# Reading a minibinder's interface with a HicB-like antitoxin

The target is a HicB-like antitoxin of toxin-antitoxin system domain-containing protein from Alphaproteobacteria.

Target sequence: MRYTAFIHKDPDSDFGVSFPDVPGCIAAGETIEAALKNAAEALAFHIEGIEADGDPVPVPRSPDDILSDPSFGEDRQGAIVASVPLVRDLGSTTRINVSLDLGLLKAIDEEARERKQTRSAFIASAVRKEIAG

Starting minibinder: SIELRLSLRDPQQASDGDAPVRAAKLDAFLARLDALLERLRFPSFMRERAARDARREAARRGPDDVPVNISIIR

This is the structural model for those sequences.
């Protein structure tokens, strides 16, 4: 699933990214590449929030439909047009609070370090294995 | 990078007699949003687009409160 994005820049600003079909989702970066990487993360983050609120996920329109839509005429002016994939695995985690025995936590951290993973990555991997059995 | 999700509780749960209070809360939210985006070096169009999106979301009425949500990553 891909959403059309508009990239804008003033002389004294960073590059800004907005999504015609995803109002309220914005990102910025010092380069076009950085702005688009941040935009992909913002998109996943925003869609996760919409889902958590119980709202329907915006359906992406084709680039042709967006570019021909007069309501985006000003938005399109001076913009670089890009297509940004919705990747759920990028930044699409939920924060939870758990209570763990301190000894277990130390064991988790030691194993994560040996595998060159974060604590969260190791926990997710271990739980997936246990569930998938 | 900086990850933010900004929310304004929908004033539509307040009585219709609270319209001036809802307008003031939206104005305060928009002023904070604009100041933040300027500090984060967003282009002027993006600041205007974010404000337009927030106003549109605040004006939309559904069966329940829908928070005005702006997701920002820099």
């Amino acid at each position: 699933m891909r959403y059309t994005a508009f990239i804008h820049k003033d002389p004294d600003s960073d590059f800004g990214v907005s999504f015609p079909d995803v109002p309220g989702c914005i990102a910025a970066g010092e380069t076009i590449e950085a702005a688009l990487k941040n935009a992909a993360e913002a998109l996943a983050f925003h869609i996760e929030g919409i889902e958590a609120d119980g709202d329907p996920v915006p359906v992406p329109r084709s680039p042709d439909d967006i570019l021909s839509d007069p309501s985006f005429g000003e938005d399109r002016q001076g913009a670089i047009v890009a297509s940004v994939p919705l990747v759920r695995d990028l930044g699409s985690t939920t924060r939870i609070n758990v209570s763990l025995d301190l000894g277990l936590l130390k064991a988790i951290d030691e194993e994560a370090r040996e595998r060159k993973q974060t604590r969260s990555a190791f926990i997710a991997s271990a739980v997936r294995k246990e569930i998938a059995g | 990078s900086i990850e933010l999700r900004l929310s304004l509780r929908d004033p539509q749960q307040a009585s219709d007699g609270d319209a001036p209070v809802r307008a003031a809360k939206l104005d305060a939210f928009l002023a904070r949003l604009d100041a933040l985006l300027e500090r984060l070096r967003f282009p002027s169009f993006m600041r205007e687009r974010a404000a337009r999106d927030a106003r549109r979301e605040a004006a939309r009425r559904g069966p329940d409160d829908v928070p005005v949500n702006i997701s920002i990553i820099r």

All structures and binding outcomes here are a computer model's predictions, not measurements.

## The paired strand and nearby loops

What happens when the starting binder takes p.Phe45Arg in its third helix and p.Ser71Met in its second strand? Predicted affinity stays about the same, so the start remains the current lead. Arg45 keeps contact with target His8 and trades target Asp75 for Glu74. Met71 rests against target Ala42 and Phe45, but loses serine's hydrogen bonds to target His46 and the Gly24 backbone. Either both mutations matter little or their effects cancel.

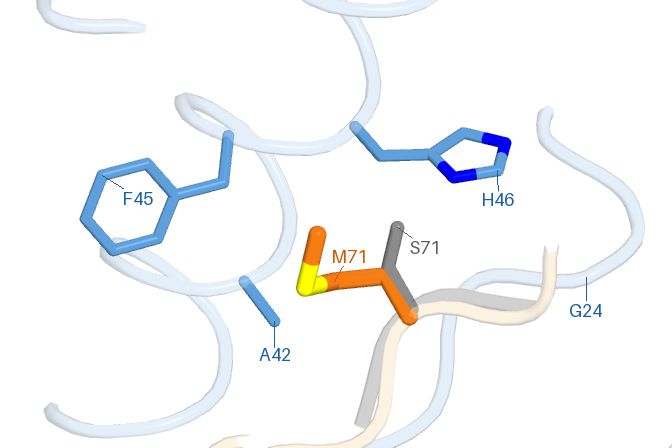
The p.Ser71Met site, with the old side chain gray, the new one orange, and target Gly24, Ala42, Phe45 and His46 blue. Throughout, dashed lines are the polar contacts of just the one model drawn; the discussion ignores those that don't recur across predictions.

How does the binder fare with p.Arg41Ala in a loop and p.Arg74Met at the end of the second strand? The modelled interaction gets weaker, and the pair is dropped. Both arginines form salt bridges with target Asp14. Ala41 retains only its backbone hydrogen bond there, while Met74 lies against target Ala28. Leaving the aspartate without a positive partner plausibly explains the loss.

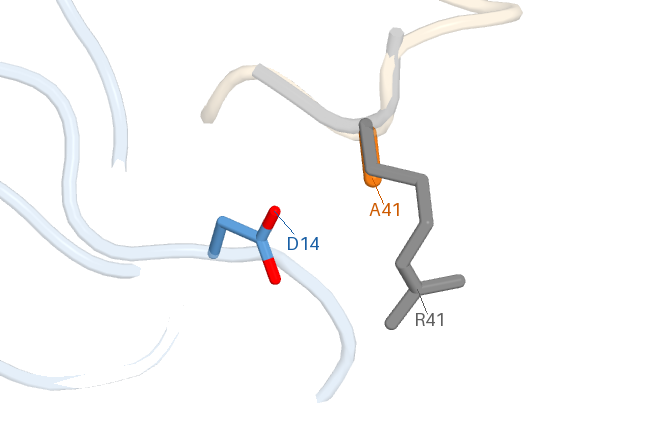
The p.Arg41Ala site beside target Asp14, with the old binder laid onto the new pose.

What about p.Val68Phe, in the loop before that strand, with p.Ile73Val in the strand itself? Predicted affinity increases, and this becomes the current lead. Val68 has no steady target contact, whereas the phenylalanine ring reaches target Pro23 and Gly24. Val73 preserves isoleucine's backbone pairing with target Ile26 and Ala28 and its contacts with target Asn38, Glu41 and Ala42. The added ring contact is a reasonable explanation, though this trial cannot separate the mutations.

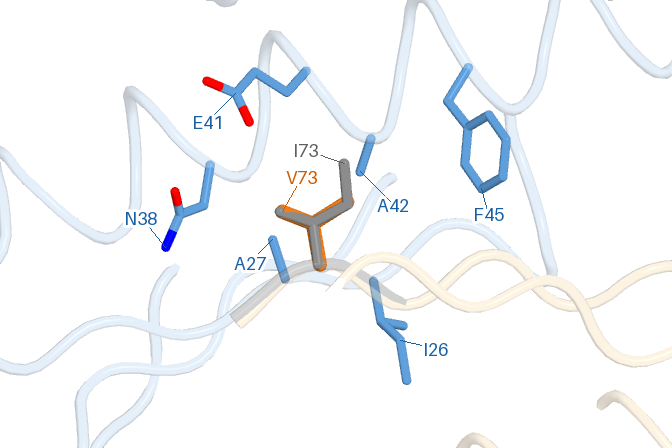
The p.Ile73Val site among target Ile26, Ala27, Asn38, Glu41, Ala42 and Phe45.

## The third helix and its surroundings

What follows from p.Met46Val in the third helix and p.Val66Pro in a loop? Computed binding goes up, and both join the current lead. Val46 covers target Gly16, Val17 and Ile26 as methionine does, giving up Ser18. Pro66 keeps target Asp53 but leaves Asp55. Binder Arg49 and Asp53 also gain hydrogen bonds to the target's backbone. A compact side chain may let the helix settle, or proline may steady the loop.

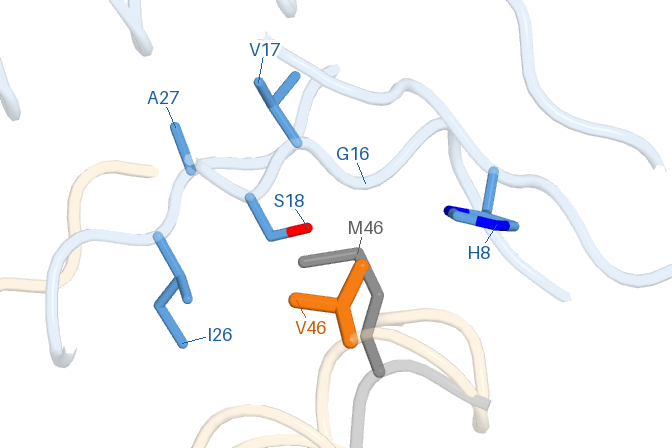
The p.Met46Val site against target His8, Gly16, Val17, Ser18, Ile26 and Ala27.

Does p.Arg52Ala, farther along the helix, make a difference on its own? Predicted binding is essentially unchanged, and the current lead stands. Alanine removes the salt bridge to target Asp75, and binder Arg49 loses its hydrogen bond to target Phe19. The bridge appears dispensable, perhaps because pairing charges barely repays the cost of taking them out of water.

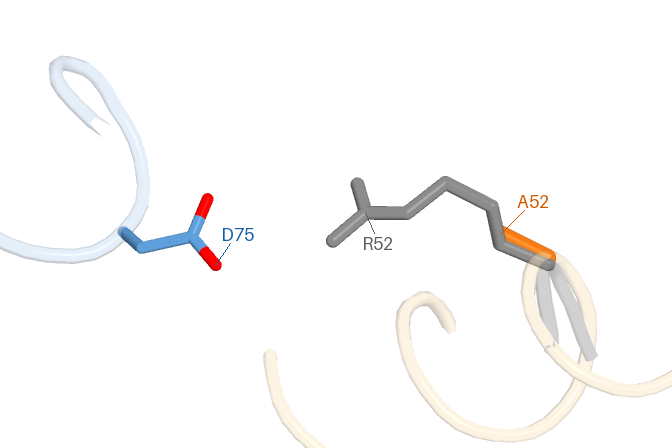
The p.Arg52Ala site next to target Asp75.

How do p.Ala14Ser in a loop and p.Val46Ile in the third helix compare with the current lead? The modelled interaction holds level, so neither is kept. Binder position 14 has no steady target contact with either residue. The larger Ile46 adds target His8 and Ser18 to valine's contacts, while binder Asp53 loses its hydrogen bond to target Gly24. Touching more of the target need not improve a prediction.

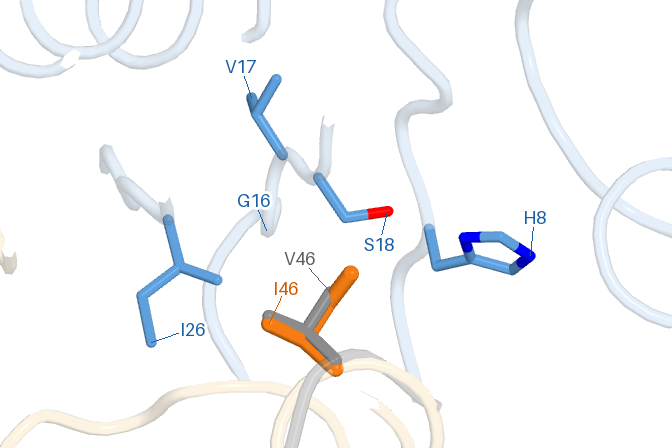
The p.Val46Ile site with target His8, Gly16, Val17, Ser18 and Ile26.

What if the loop mutation p.Arg41His accompanies p.Arg52Thr in the helix? Computed binding hardly moves, and the pair is set aside. His41 keeps the backbone hydrogen bond and packing with target Asp14 but loses the salt bridge, and Thr52 no longer reaches target Asp75. Binder Arg74 is still available to Asp14, which may explain why this trial differs from replacing Arg41 and Arg74 together.

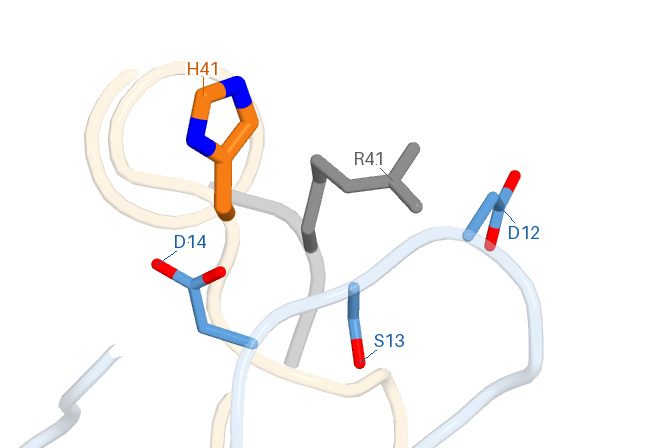
The p.Arg41His site alongside target Asp12, Ser13 and Asp14.

## Around the edges of the target's sheet

What comes of p.Glu3Trp in the binder's first strand and p.Asp53Ser in its third helix? Predicted affinity is similar, leaving the current lead in place. Tryptophan removes a negative charge near target Glu41 and lies against that residue and target Phe45. Ser53 still touches target Pro23 but loses the hydrogen bond to Gly24, and binder Arg49 loses its bonds to the target's backbone. Gains and losses may offset each other.

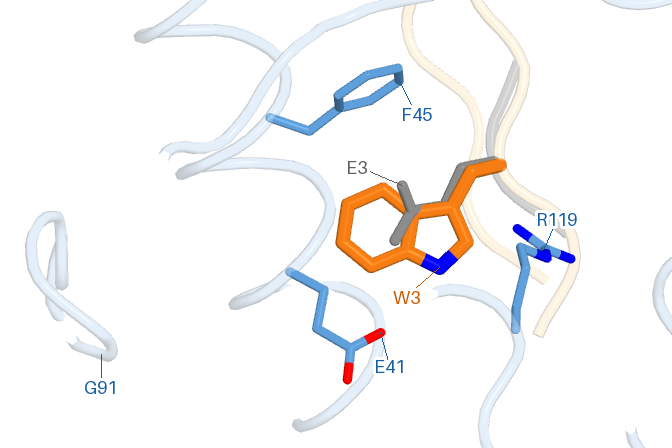
The p.Glu3Trp site with target Glu41, Phe45, Gly91 and Arg119.

How does the design respond to p.Pro43Tyr, just before the third helix, and p.Ser71His in the second strand? It is a far poorer predicted binder and is discarded. Pro43 nestles among target His8, Lys9, Ser13 and Gly16, whereas tyrosine lies against target Asp12, Ser13 and Asp14. The binder shifts, its Arg41 losing the backbone bond to target Asp14 and its Leu37 leaving target Ile26. Since His71 preserves serine's contacts, suspicion falls on the bulky tyrosine, although it is not tested alone.

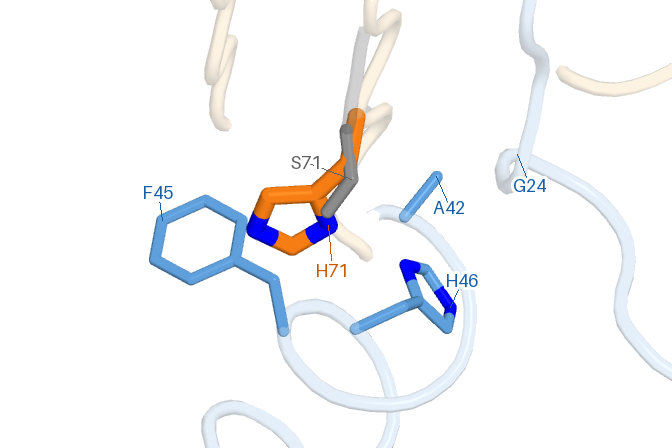
The p.Ser71His site near target Gly24, Ala42, Phe45 and His46.

What does p.Phe45Arg in the third helix do by itself? It is predicted to strengthen binding and enters the current lead. Arginine retains phenylalanine's contacts with target His8 and Asp75, adding a salt bridge to target Glu74 and a hydrogen bond to its backbone. A flexible, polar side chain seems to suit this polar patch better than a phenyl ring. In the first trial Met71 may have masked the benefit, but the rest of the binder also differed.

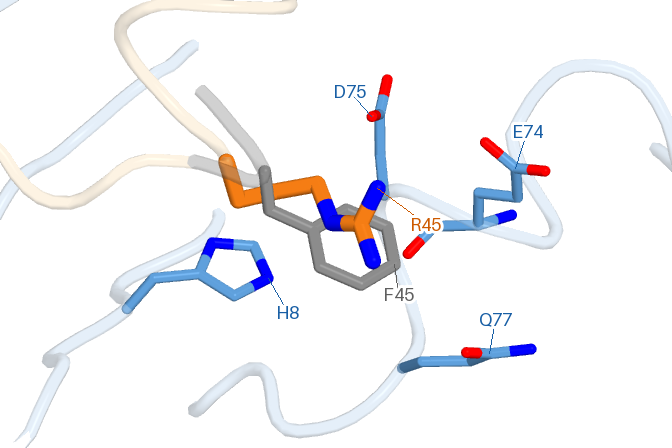
The p.Phe45Arg site facing target His8, Glu74, Asp75 and Gln77.

What is the effect of two aromatic mutations, p.Arg49Trp in the third helix and p.Arg74Tyr in the second strand? The modelled interaction is about as strong as before, and both arginines stay. Trp49 exchanges hydrogen bonds to the backbone of target Phe19 and Pro20 for broad packing that includes target Phe6, Phe19 and Phe72. Tyr74 gives up the salt bridge to target Asp14 and only grazes Ala28 and Asn38. The new packing may compensate for the lost polar contacts.

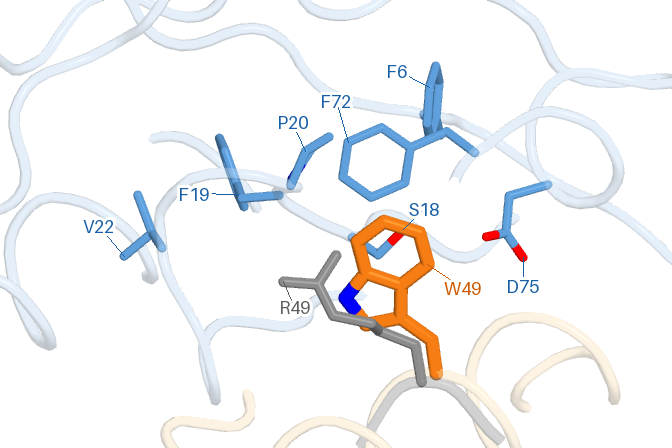
The p.Arg49Trp site among target Phe6, Ser18, Phe19, Pro20, Val22, Phe72 and Asp75.

Does exchanging one ring for another, with the loop mutation p.Phe68His, matter? Predicted affinity decreases, so phenylalanine is retained. Histidine forms a hydrogen bond with target Asp55 but abandons target Pro23 and Gly24, and binder Pro66 loses contact with target Asp53. As the only mutation in this trial, it suggests that nonpolar packing here is worth more than the new hydrogen bond.

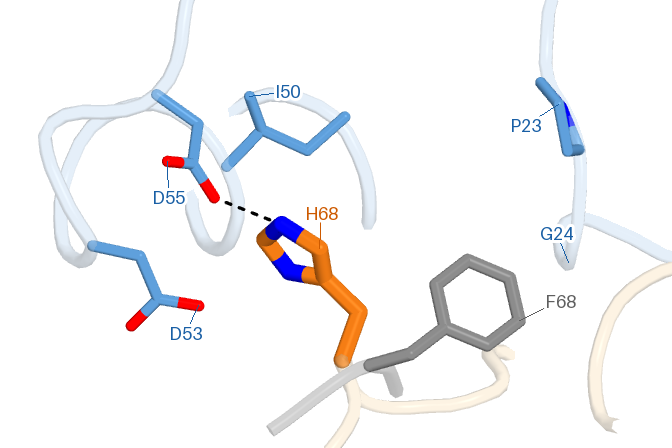
The p.Phe68His site with target Pro23, Gly24, Ile50, Asp53 and Asp55.

Where does p.Glu3Arg in the first strand, combined with p.Arg52Ala in the helix, leave the design? Computed binding remains much the same, and neither is adopted. Arg3 turns a like-charge encounter with target Glu41 into a salt bridge and touches target Phe45. As Ala52 releases target Asp75, binder Arg49 takes over that bridge and gives up its bonds to the target's backbone. With p.Arg52Ala already neutral in an earlier trial, the charge reversal appears to add little.

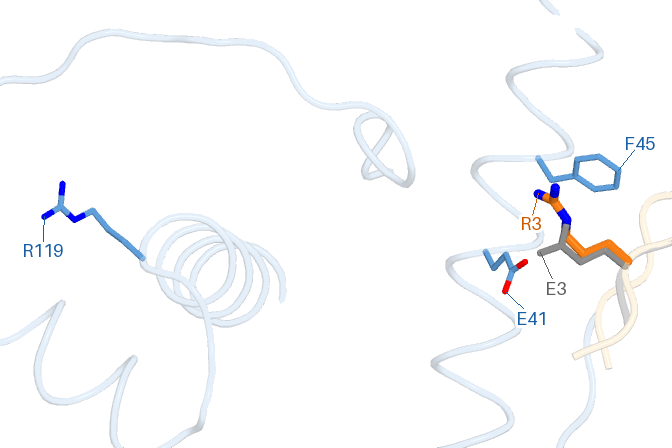
The p.Glu3Arg site beside target Glu41, Phe45 and Arg119.

And what of p.Arg45Glu in the helix, together with p.Arg74Lys in the second strand? Predicted affinity shows no clear change, and the current lead carries on. Glu45 still touches target His8, but loses the bridge to target Glu74 and sits near the similarly charged Asp75, which binder Arg49 now bridges. Lys74 maintains the bridge to target Asp14 and touches Ala28. This tolerance cautions against crediting Arg45's earlier gain to positive charge alone.

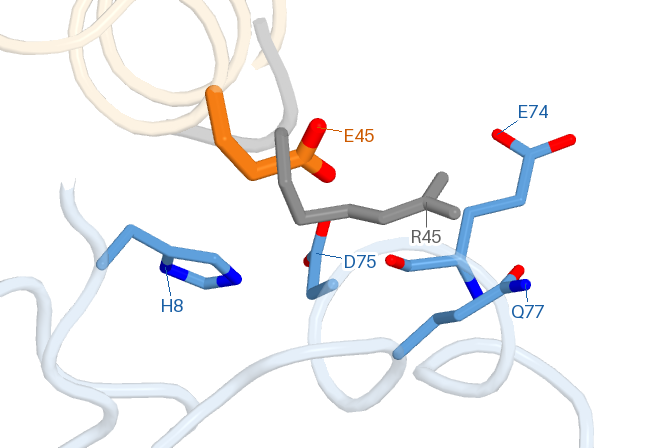
The p.Arg45Glu site opposite target His8, Glu74, Asp75 and Gln77.

## The sheet face and its flanks

What results from p.Pro43Asp in the loop and p.Val46Ala in the adjoining helix? The pair is predicted to weaken binding and is not kept. Asp43 hydrogen-bonds to target His8, but loses proline's contacts with target Ser13 and Gly16 and brings negative charge near target Asp10. Ala46 only brushes the surface around target Val17 and Ile26 that valine covers. Binder Arg45 also loses its bridge to target Glu74. Repulsion and thinner packing could both contribute.

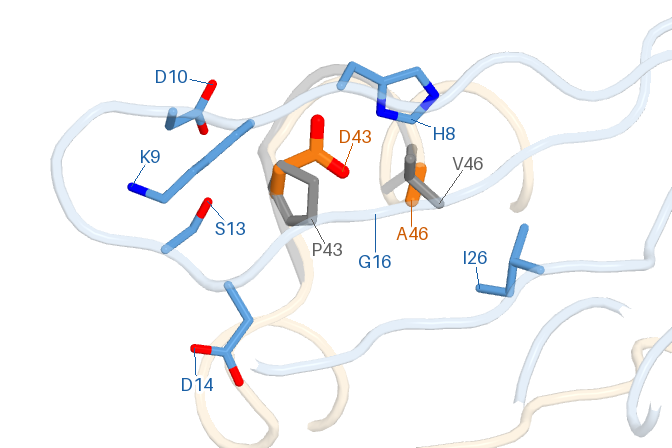
The p.Pro43Asp and p.Val46Ala sites near target His8, Lys9, Asp10, Gly16 and Ile26, with the old binder laid onto the new pose.

How do p.Pro11Val in the first helix and p.Ser71Asp in the second strand play out? The modelled interaction gets stronger, and both pass into the current lead. Binder position 11 has no steady target contact before or after. Asp71 keeps serine's backbone pairing with target Gly24 and Ile26, its packing against target Phe45 and His46, and its hydrogen bond to His46. Elsewhere, binder Pro66 gains target Asp55 while other packing lapses, so the contacts do not clearly explain the result. Aspartate might be a better partner for the histidine, or removing proline might help the binder's fold.

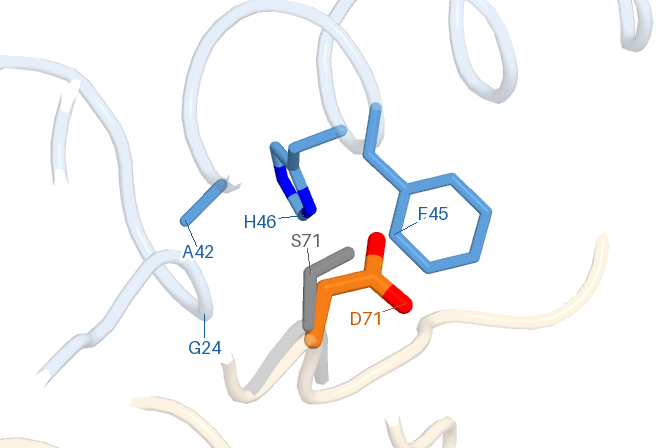
The p.Ser71Asp site with target Gly24, Ala42, Phe45 and His46.

What changes when the third helix takes p.Arg45Lys and p.Arg49Lys? Computed binding is comparable, and the current lead keeps its arginines. Lys45 still touches target His8 and bridges Glu74, though it leaves Asp75. Lys49 holds the hydrogen bond to the backbone of target Phe19 but lets go of Pro20. Another long, positively charged side chain seems adequate at both positions.

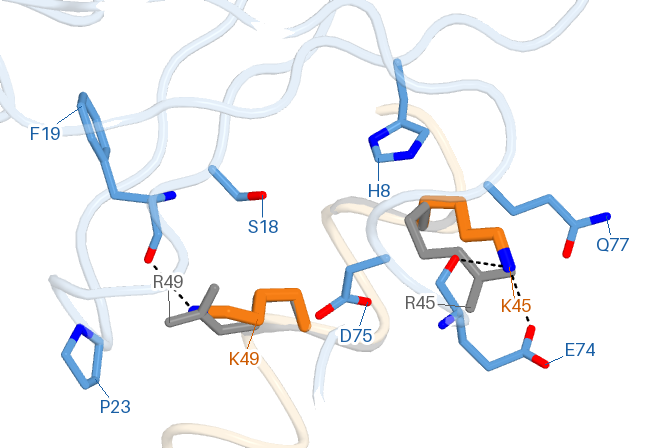
The p.Arg49Lys and p.Arg45Lys sites near target His8, Ser18, Phe19, Glu74 and Asp75, with the old binder laid onto the new pose.

## The interface as a whole

The best design overall carries p.Pro11Val, p.Phe45Arg, p.Met46Val, p.Val66Pro, p.Val68Phe, p.Ser71Asp and p.Ile73Val. It is a far better predicted binder than the start, and its interface is modelled with confidence.

Final sequence: SIELRLSLRDVQQASDGDAPVRAAKLDAFLARLDALLERLRFPSRVRERAARDARREAARRGPDDPPFNIDIVR

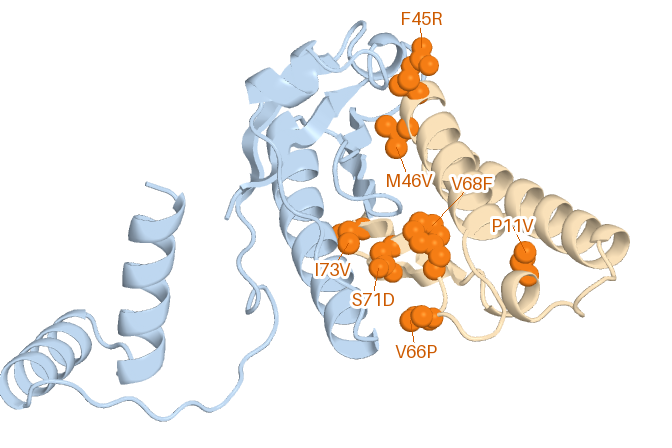
The whole final complex, with the target pale blue, the binder pale orange, and side chains that differ from the start as orange spheres.

The predictions favor a binder whose positions 71 and 73 pair with the backbone of target Gly24, Ile26 and Ala28. Position 71 appears to suit a small hydrogen-bonding partner for target His46, such as aspartate, and valine suffices at 73. Around this strand, the favored binder residues are phenylalanine at 68 against target Pro23 and Gly24, valine or isoleucine at 46 on the sheet, and proline at 43. Position 45 does well with a long polar side chain, and target Asp14 seems to want a positive partner at binder position 41 or 74. Binder positions 3, 49 and 52 look more permissive.

The predictions argue against histidine at 68 and against removing both positive partners of target Asp14. Tyrosine or aspartate at 43 and alanine at 46 also look best avoided, although the evidence against each comes only from paired mutations.